The target is a bacterial thioredoxin-like fold domain-containing protein.

Target sequence: MKIKVLGTGCAKCDQLERDVINCLAEMDVAADVEKVKDINKIMDYKVMLTPALVINDKVKVSGKAPKKTEIEKLIKEELS

Starting minibinder sequence: SARYARVVRTARRLFENGDVDGFLSFIYGDPDAQEMAMDPNAKEATATVQALMDGMVEKKKAMQQ

This is the structural model for those sequences.
Amino acid sequence: MKIKVLGTGCAKCDQLERDVINCLAEMDVAADVEKVKDINKIMDYKVMLTPALVINDKVKVSGKAPKKTEIEKLIKEELS
Amino acid sequence: SARYARVVRTARRLFENGDVDGFLSFIYGDPDAQEMAMDPNAKEATATVQALMDGMVEKKKAMQQ
Repeated sequence: MKIKVLGTGCAKCDQLERDVINCLAEMDVAADVEKVKDINKIMDYKVMLTPALVINDKVKVSGKAPKKTEIEKLIKEELS
Repeated sequence: SARYARVVRTARRLFENGDVDGFLSFIYGDPDAQEMAMDPNAKEATATVQALMDGMVEKKKAMQQ
């Protein structure tokens, strides 16, 4: 599972990354987590709002840092 | 609103000039652009700017091929 947090380095982006890591640990799910700050790479996802959460190349949320319960749901949707 | 009209006008100008870095810096950095994208009453203006973003992505891909 590959998770990307898209953002230009704001506090909300940092919080989203921490919440994702905590959710993965609580769920005992192994995933590779990367924060993407390069706006040229962010544009390839066609999002206008950051932070954005991308799981396995699918944009799950943009324009907000979802709460941990929503993050957990989005991770579950991508589990095989 | 007049500030959302400014956002659309500015984004369109940057798109027409092929200024990828300027377009991105404006979209991600301008407070009115960010507010417009979150505003449910601005869906038409947001869709216009989204189409410009999609076009910039396609221009970038075409240049890489």

Nothing here has been tested at the bench, and all structures and effects on binding are predictions.

The D21S/V49F/M56W mutant is built from the starting design, which serves as the parent sequence, and is predicted to be a much weaker binder. In the parent, V49 on helix 4 rests against target M48, while D21 and M56 only graze target N40 and M43. The mutant cannot be placed on the target reliably. Two large aromatic rings may crowd the interface, but the three mutations cannot be judged separately.

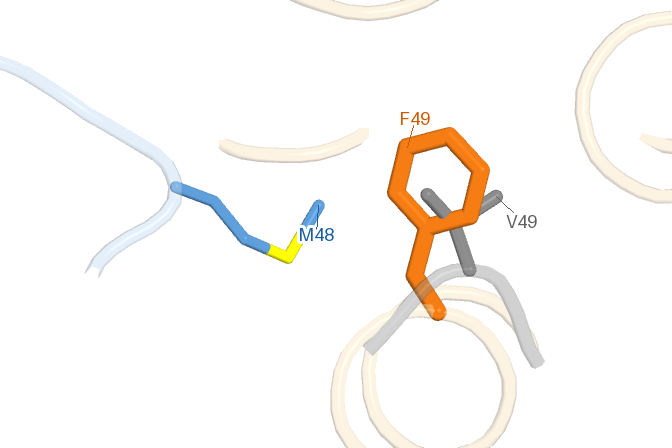
Binder V49F beside target M48, with the old side chain in gray, the new one in orange and target residues in blue. Each close-up shows one of several predicted models, with close polar atoms joined by dashes; some don't hold up in repeat predictions, and the text doesn't count them.

If the binder takes on V20T, L24F and Q34N, its engagement with the target will likely be impaired. The parent's V20 touches target M43, L24 lies against target I39, N40 and M43, and Q34 hydrogen bonds to the backbone of target M48. The mutant's position is uncertain. Added polarity at 20, added bulk at 24 or shorter reach at 34 could each contribute.

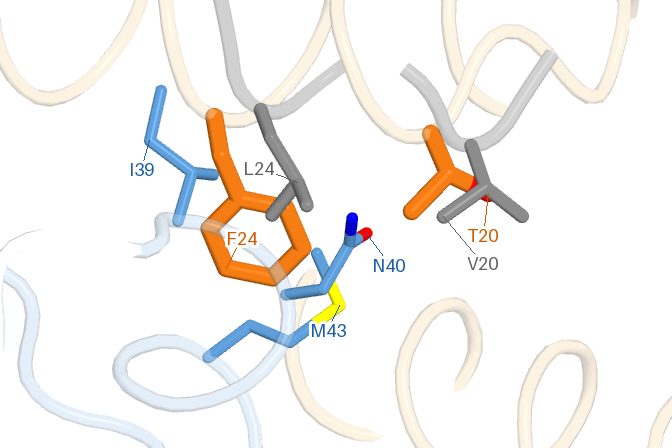
Binder L24F and V20T with target I39, N40 and M43.

With Y28F, A37L and V57P introduced, the predicted affinity falls. Binder Y28 nestles among target I39, I42, M48 and T50 and hydrogen bonds to the backbone of target V47. Binder A37 meets target L49, and V57 meets target M43 and K46. Phenylalanine lacks the tyrosine hydroxyl, leucine needs more room than alanine, and proline tends to break a helix. No dependable bound structure emerges to tell these effects apart.

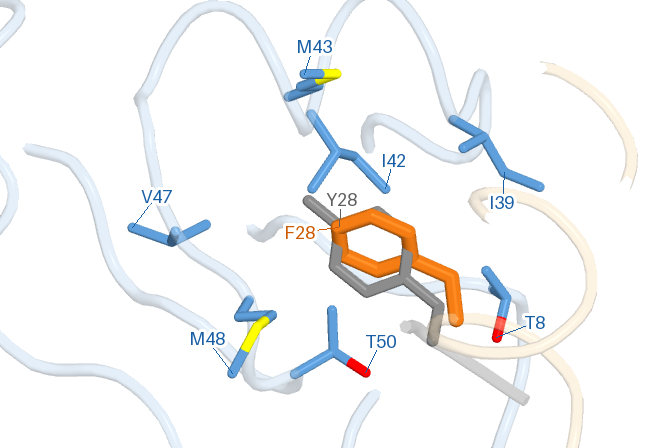
Binder Y28F with nearby target residues, including I39, I42, V47 and M48.

Per the model, I27V probably leaves recognition of the target intact. Valine is a methylene smaller than isoleucine but still reaches target M48 from helix 2, and binder T46 picks up a contact with the same methionine. Either branched hydrophobic side chain seems to serve here. With no clear gain, the parent sequence keeps I27.

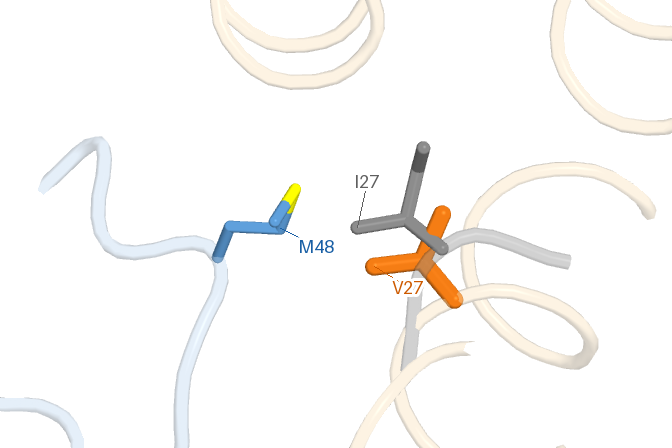
Binder I27V beside target M48.

For binding to the target, the combination of Y28T, V57A and K60F is predicted to be severely detrimental. Threonine and alanine offer much less surface than the residues they replace. The parent's K60, on helix 4, hydrogen bonds to the backbone of target N40, touches target M43 and forms a salt bridge with target D44. Phenylalanine can make neither polar interaction. The model finds no convincing arrangement, plausibly because several supports go at once.

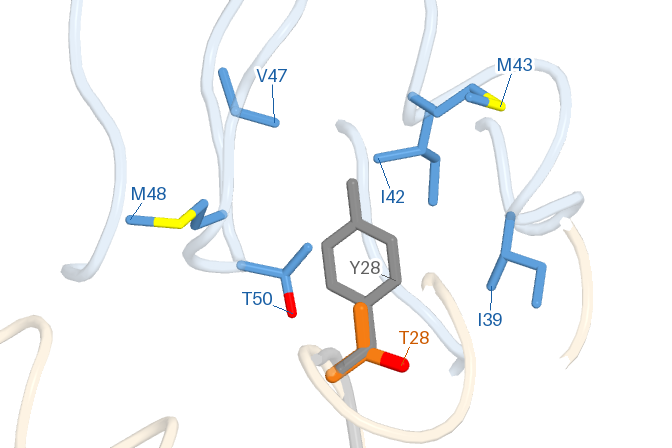
Binder Y28T, with the mutant laid onto the parent's pose, near target I39, I42, V47 and M48.

The V49I/Q50K/V57A mutant is expected to bind more weakly than the parent sequence. All three mutations lie on helix 4. The parent's Q50 hydrogen bonds to the backbone of target K46 and, like V49, leans on target M48. A lysine at 50 would bring positive charge near target K46, while alanine at 57 would cover less of target M43. These are possibilities only, since the mutant's placement is unresolved.

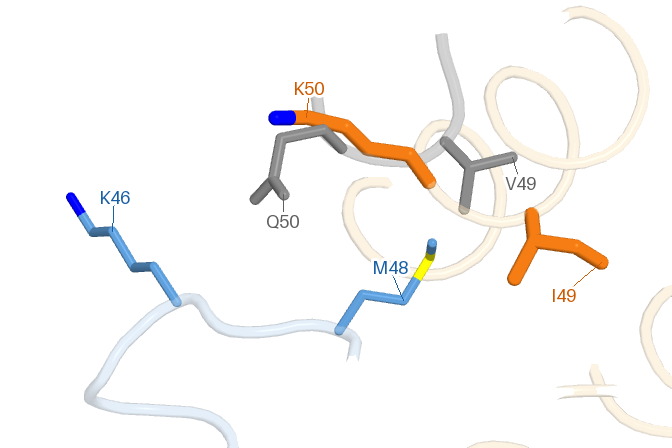
Binder Q50K and V49I with target K46 and M48.

If the binder takes on Q34E, its engagement with the target will likely be preserved. This helix 3 residue gives up its hydrogen bond to the backbone of target M48 and rests against target L49 instead. Meanwhile, binder T46 gains a contact with target M48 and binder M53 loses one. The hydrogen bond appears dispensable, but the swap brings no clear benefit and Q34 stays.

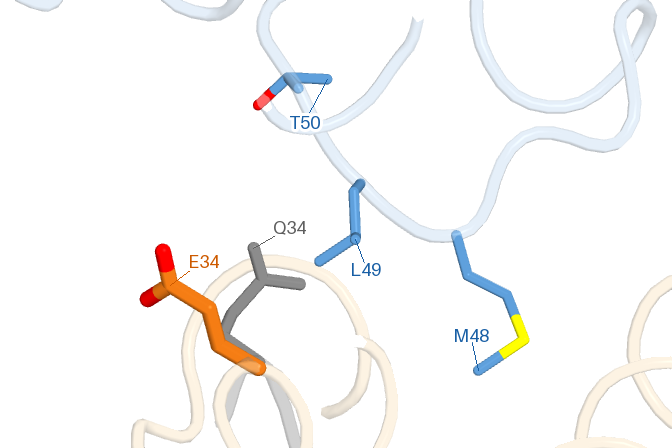
Binder Q34E with target M48, L49 and T50.

With L24T, I27Y and A37Q introduced, the modelled affinity drops sharply. In the parent sequence these positions face largely hydrophobic groups on the target: I39 and M43 for L24, M48 for I27, and L49 for A37. Each replacement adds a polar group, and those at 27 and 37 also add bulk. Either feature could suit this surface poorly, though the predicted complex is too uncertain to show which matters.

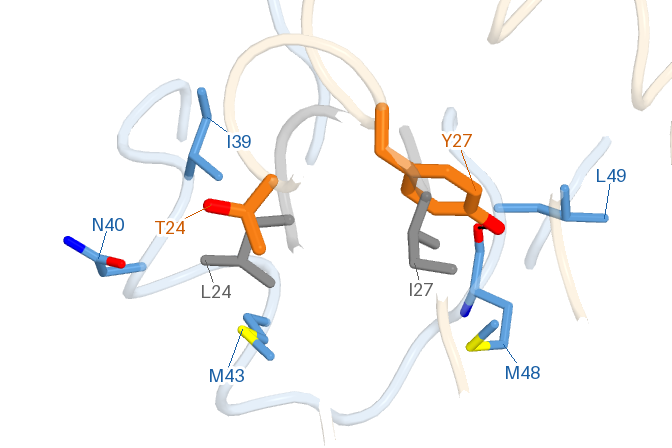
Binder L24T and I27Y with target I39, N40, M43, M48 and L49.

Per the model, S25A, Y28T and D54E together probably impair recognition of the target severely. The parent's S25 and D54 make only glancing contact with target I39 and K46, whereas Y28 is deeply engaged. The mutant has no trustworthy binding position. Loss of the tyrosine is the likeliest cause, since both mutants carrying Y28T so far fare very badly, but neither isolates it.

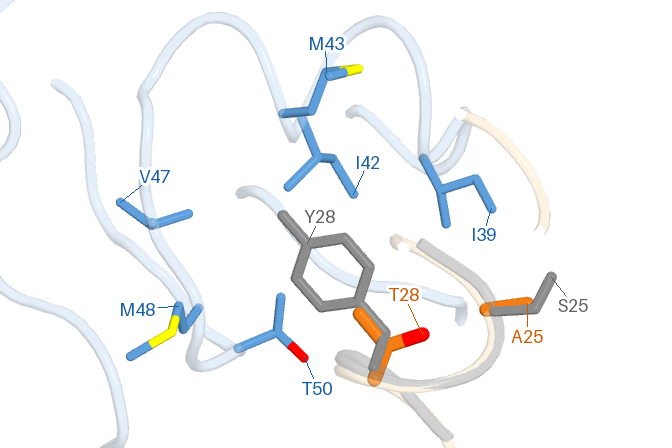
Binder Y28T and S25A, with the mutant laid onto the parent's pose, near target I39, I42, V47 and M48.

For binding to the target, K43R is predicted to be neutral. Binder position 43 is on helix 4, and neither lysine nor arginine makes a lasting contact with the target from there. Exchanging one positive side chain for another away from the interface would be expected to matter little. The mutation is not kept.

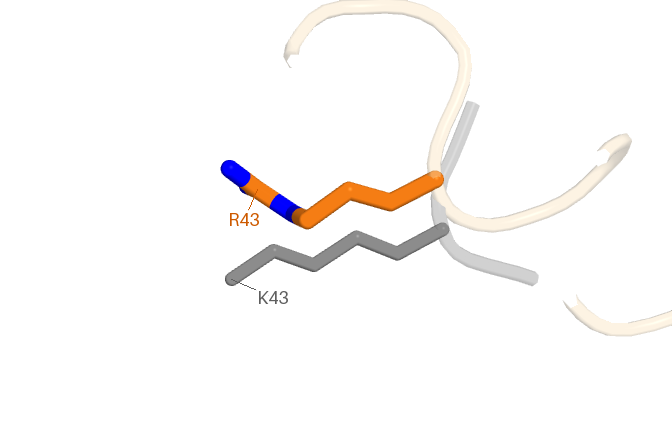
Binder K43R, with no target residue close enough to be drawn.

The R3K/S25Q/D32E mutant is predicted to be a stronger binder than the parent sequence. Position 3, in a loop, and position 32, on helix 3, have no steady contact with the target before or after. Q25 only brushes target I39, as serine did, and binder M53 loses its contact with target M48. The contacts do not explain the gain. Glutamine and glutamate generally suit helices better than serine and aspartate, so a steadier fold is one possibility. All three mutations are carried forward into a new parent sequence.

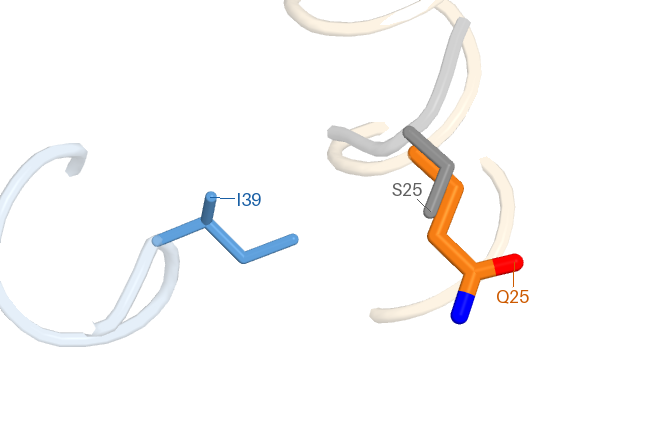
Binder S25Q beside target I39.

If this parent takes on Q25T, E58L and K60L, its engagement with the target will likely be greatly impaired. Binder Q25 and E58 now sit at the fringe, near target I39 and K46, while K60 still bonds to the backbone of target N40 and pairs with target D44. The mutant cannot be positioned with confidence. As with phenylalanine earlier, a hydrophobic residue at 60 forfeits those polar interactions, though again other mutations accompany it.

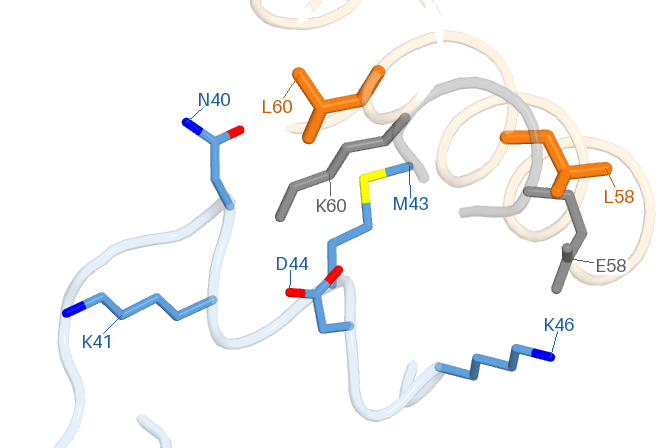
Binder K60L and E58L with nearby target residues, including N40, D44 and K46.

With D21I, A37G and E58Q introduced, the predicted affinity falls steeply. The parent's D21 and E58 lightly touch target N40 and K46, and A37 sits against target L49. Glycine removes the methyl group at 37 and may loosen helix 3, while the other mutations remove negative charge from the rim of the interface. Without a reliable bound structure, the cause remains open.

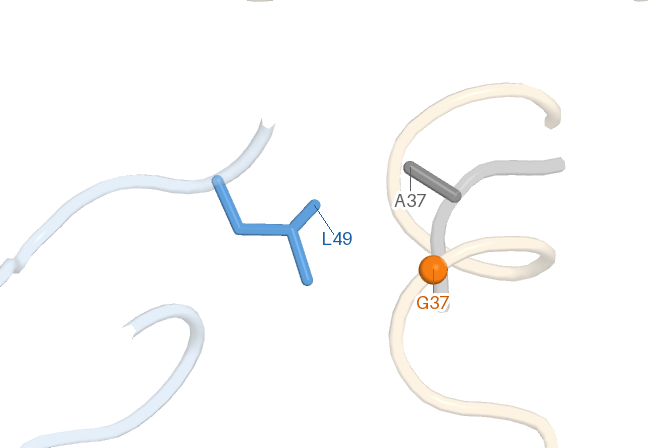
Binder A37G beside target L49.

Per the model, V57Y alone probably does great harm to recognition of the target. The parent's valine fits against target M43 and K46, and with tyrosine there the binder no longer finds a well-defined seat. The ring is probably too large for the space between helix 4 and the target. Mutants containing proline or alanine here also lose ground, which is consistent with a need for a compact hydrophobic side chain of about valine's size.

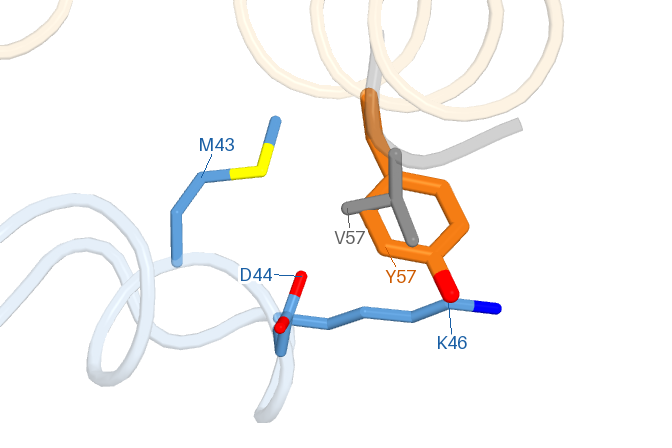
Binder V57Y with target M43, D44 and K46.

For binding to the target, Q50D is predicted to be highly detrimental, even with no other mutation. The parent's glutamine both hydrogen bonds to the backbone of target K46 and lies along target M48, and no credible complex is obtained with aspartate. It is shorter, cannot donate a side-chain hydrogen bond and puts a charge beside the methionine. Lysine at 50 was also part of a weaker mutant, so the site may need a neutral amide with glutamine's reach.

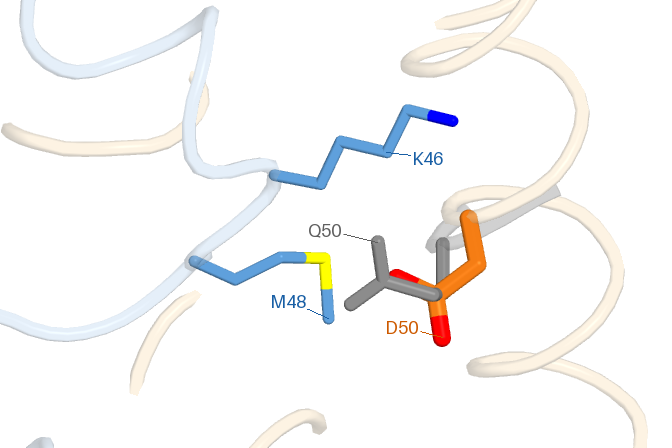
Binder Q50D with target K46 and M48.

The Y28I/Q50Y/D54S mutant is expected to bind far more weakly than the parent sequence. It replaces both Y28 and Q50, which combine hydrophobic contact at target M48 with hydrogen bonds to the backbone of target V47 and K46, respectively. Binder D54 is only marginally involved, at target K46. The binding mode becomes uncertain, perhaps because isoleucine cannot stand in for the ring and hydroxyl at 28 and tyrosine fits poorly at 50.

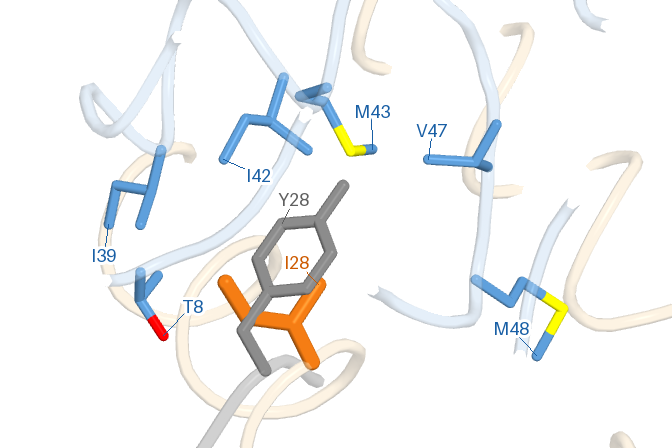
Binder Y28I with nearby target residues, including I39, I42, V47 and M48.

If the binder takes on L24A, its engagement with the target will likely be greatly enhanced. Alanine keeps leucine's contacts with target I39 and M43 but no longer reaches target N40. Around it on helix 2, D21 gains a hydrogen bond to target N40, F23 meets target M43 and Q25 settles against target I39, while V20 lets go of target M43.

Leucine may have been holding helix 2 slightly away from the target's helix. That would fit the weaker mutant containing the bulkier L24F. Threonine is also smaller than leucine, but it is polar, suits helices less well and came with two other mutations. L24A joins the parent sequence.

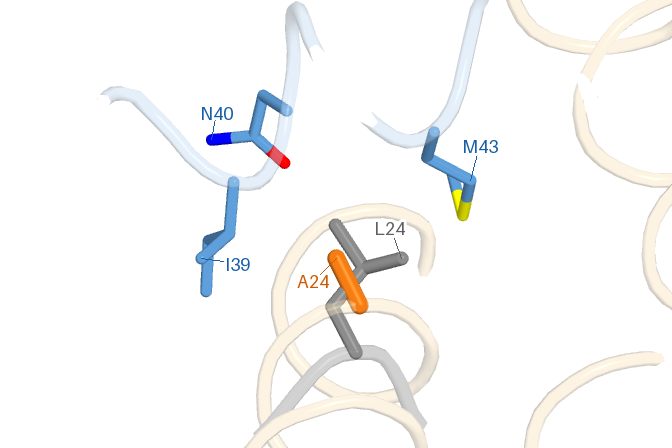
Binder L24A with target I39, N40 and M43.

With M38Q introduced, the predicted affinity holds steady. From helix 3, glutamine lies against target L49 just as methionine does. The contact seems to need only a side chain of similar length, and it tolerates a polar tip. The parent sequence keeps M38.

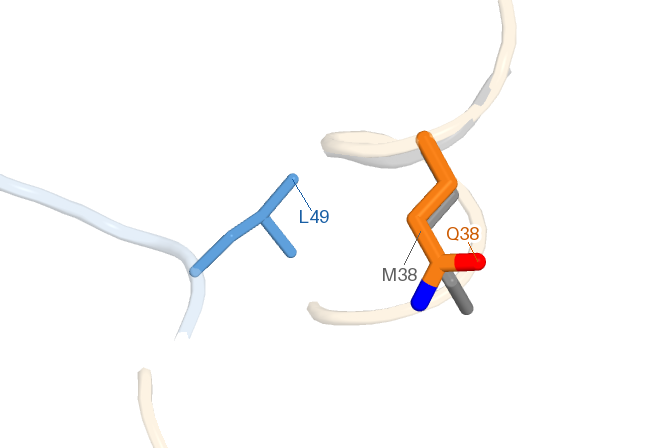
Binder M38Q beside target L49.

The best design overall carries R3K, L24A, S25Q and D32E. It is predicted to bind far better than the starting design, and its interface is modelled with confidence.

Final sequence: SAKYARVVRTARRLFENGDVDGFAQFIYGDPEAQEMAMDPNAKEATATVQALMDGMVEKKKAMQQ

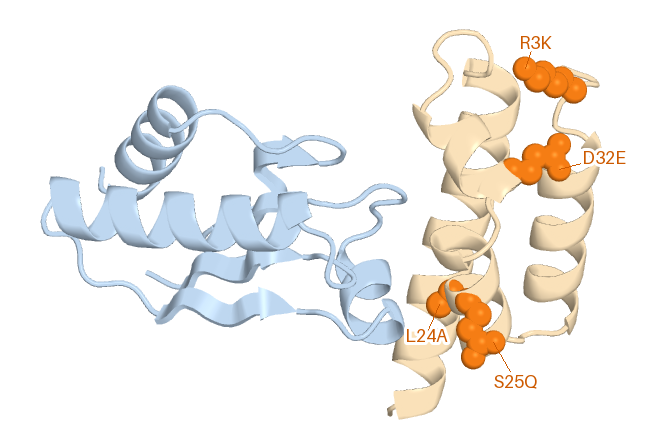
The final complex, with the target in pale blue, the binder in pale orange and the side chains that differ from the start as orange spheres.

The predictions favor a binder that closely covers the target's helix from I39 to D44 and its loop from K46 to L49. On binder helix 2, they favor alanine at 24, with F23 and Q25 alongside covering target M43 and I39, and D21 hydrogen bonding to target N40. Binder Y28 touches target I39, I42, M43 and M48 and bonds to the backbone of target M43 and V47. Every mutant lacking this tyrosine does worse, although it is never changed alone.

Target M48 is enclosed by binder I27, Y28, A37, T46, V49, Q50 and M53, a mostly hydrophobic set. On helix 4, the predictions favor glutamine at 50 for its bond to the backbone of target K46, a compact valine at 57 and, less certainly, lysine at 60 to pair with target D44. Valine at 27, glutamate at 34, glutamine at 38 and arginine at 43 are each tolerated without clear gain. The clearest things to avoid are aspartate at 50, tyrosine at 57 and a side chain as bulky as leucine at 24.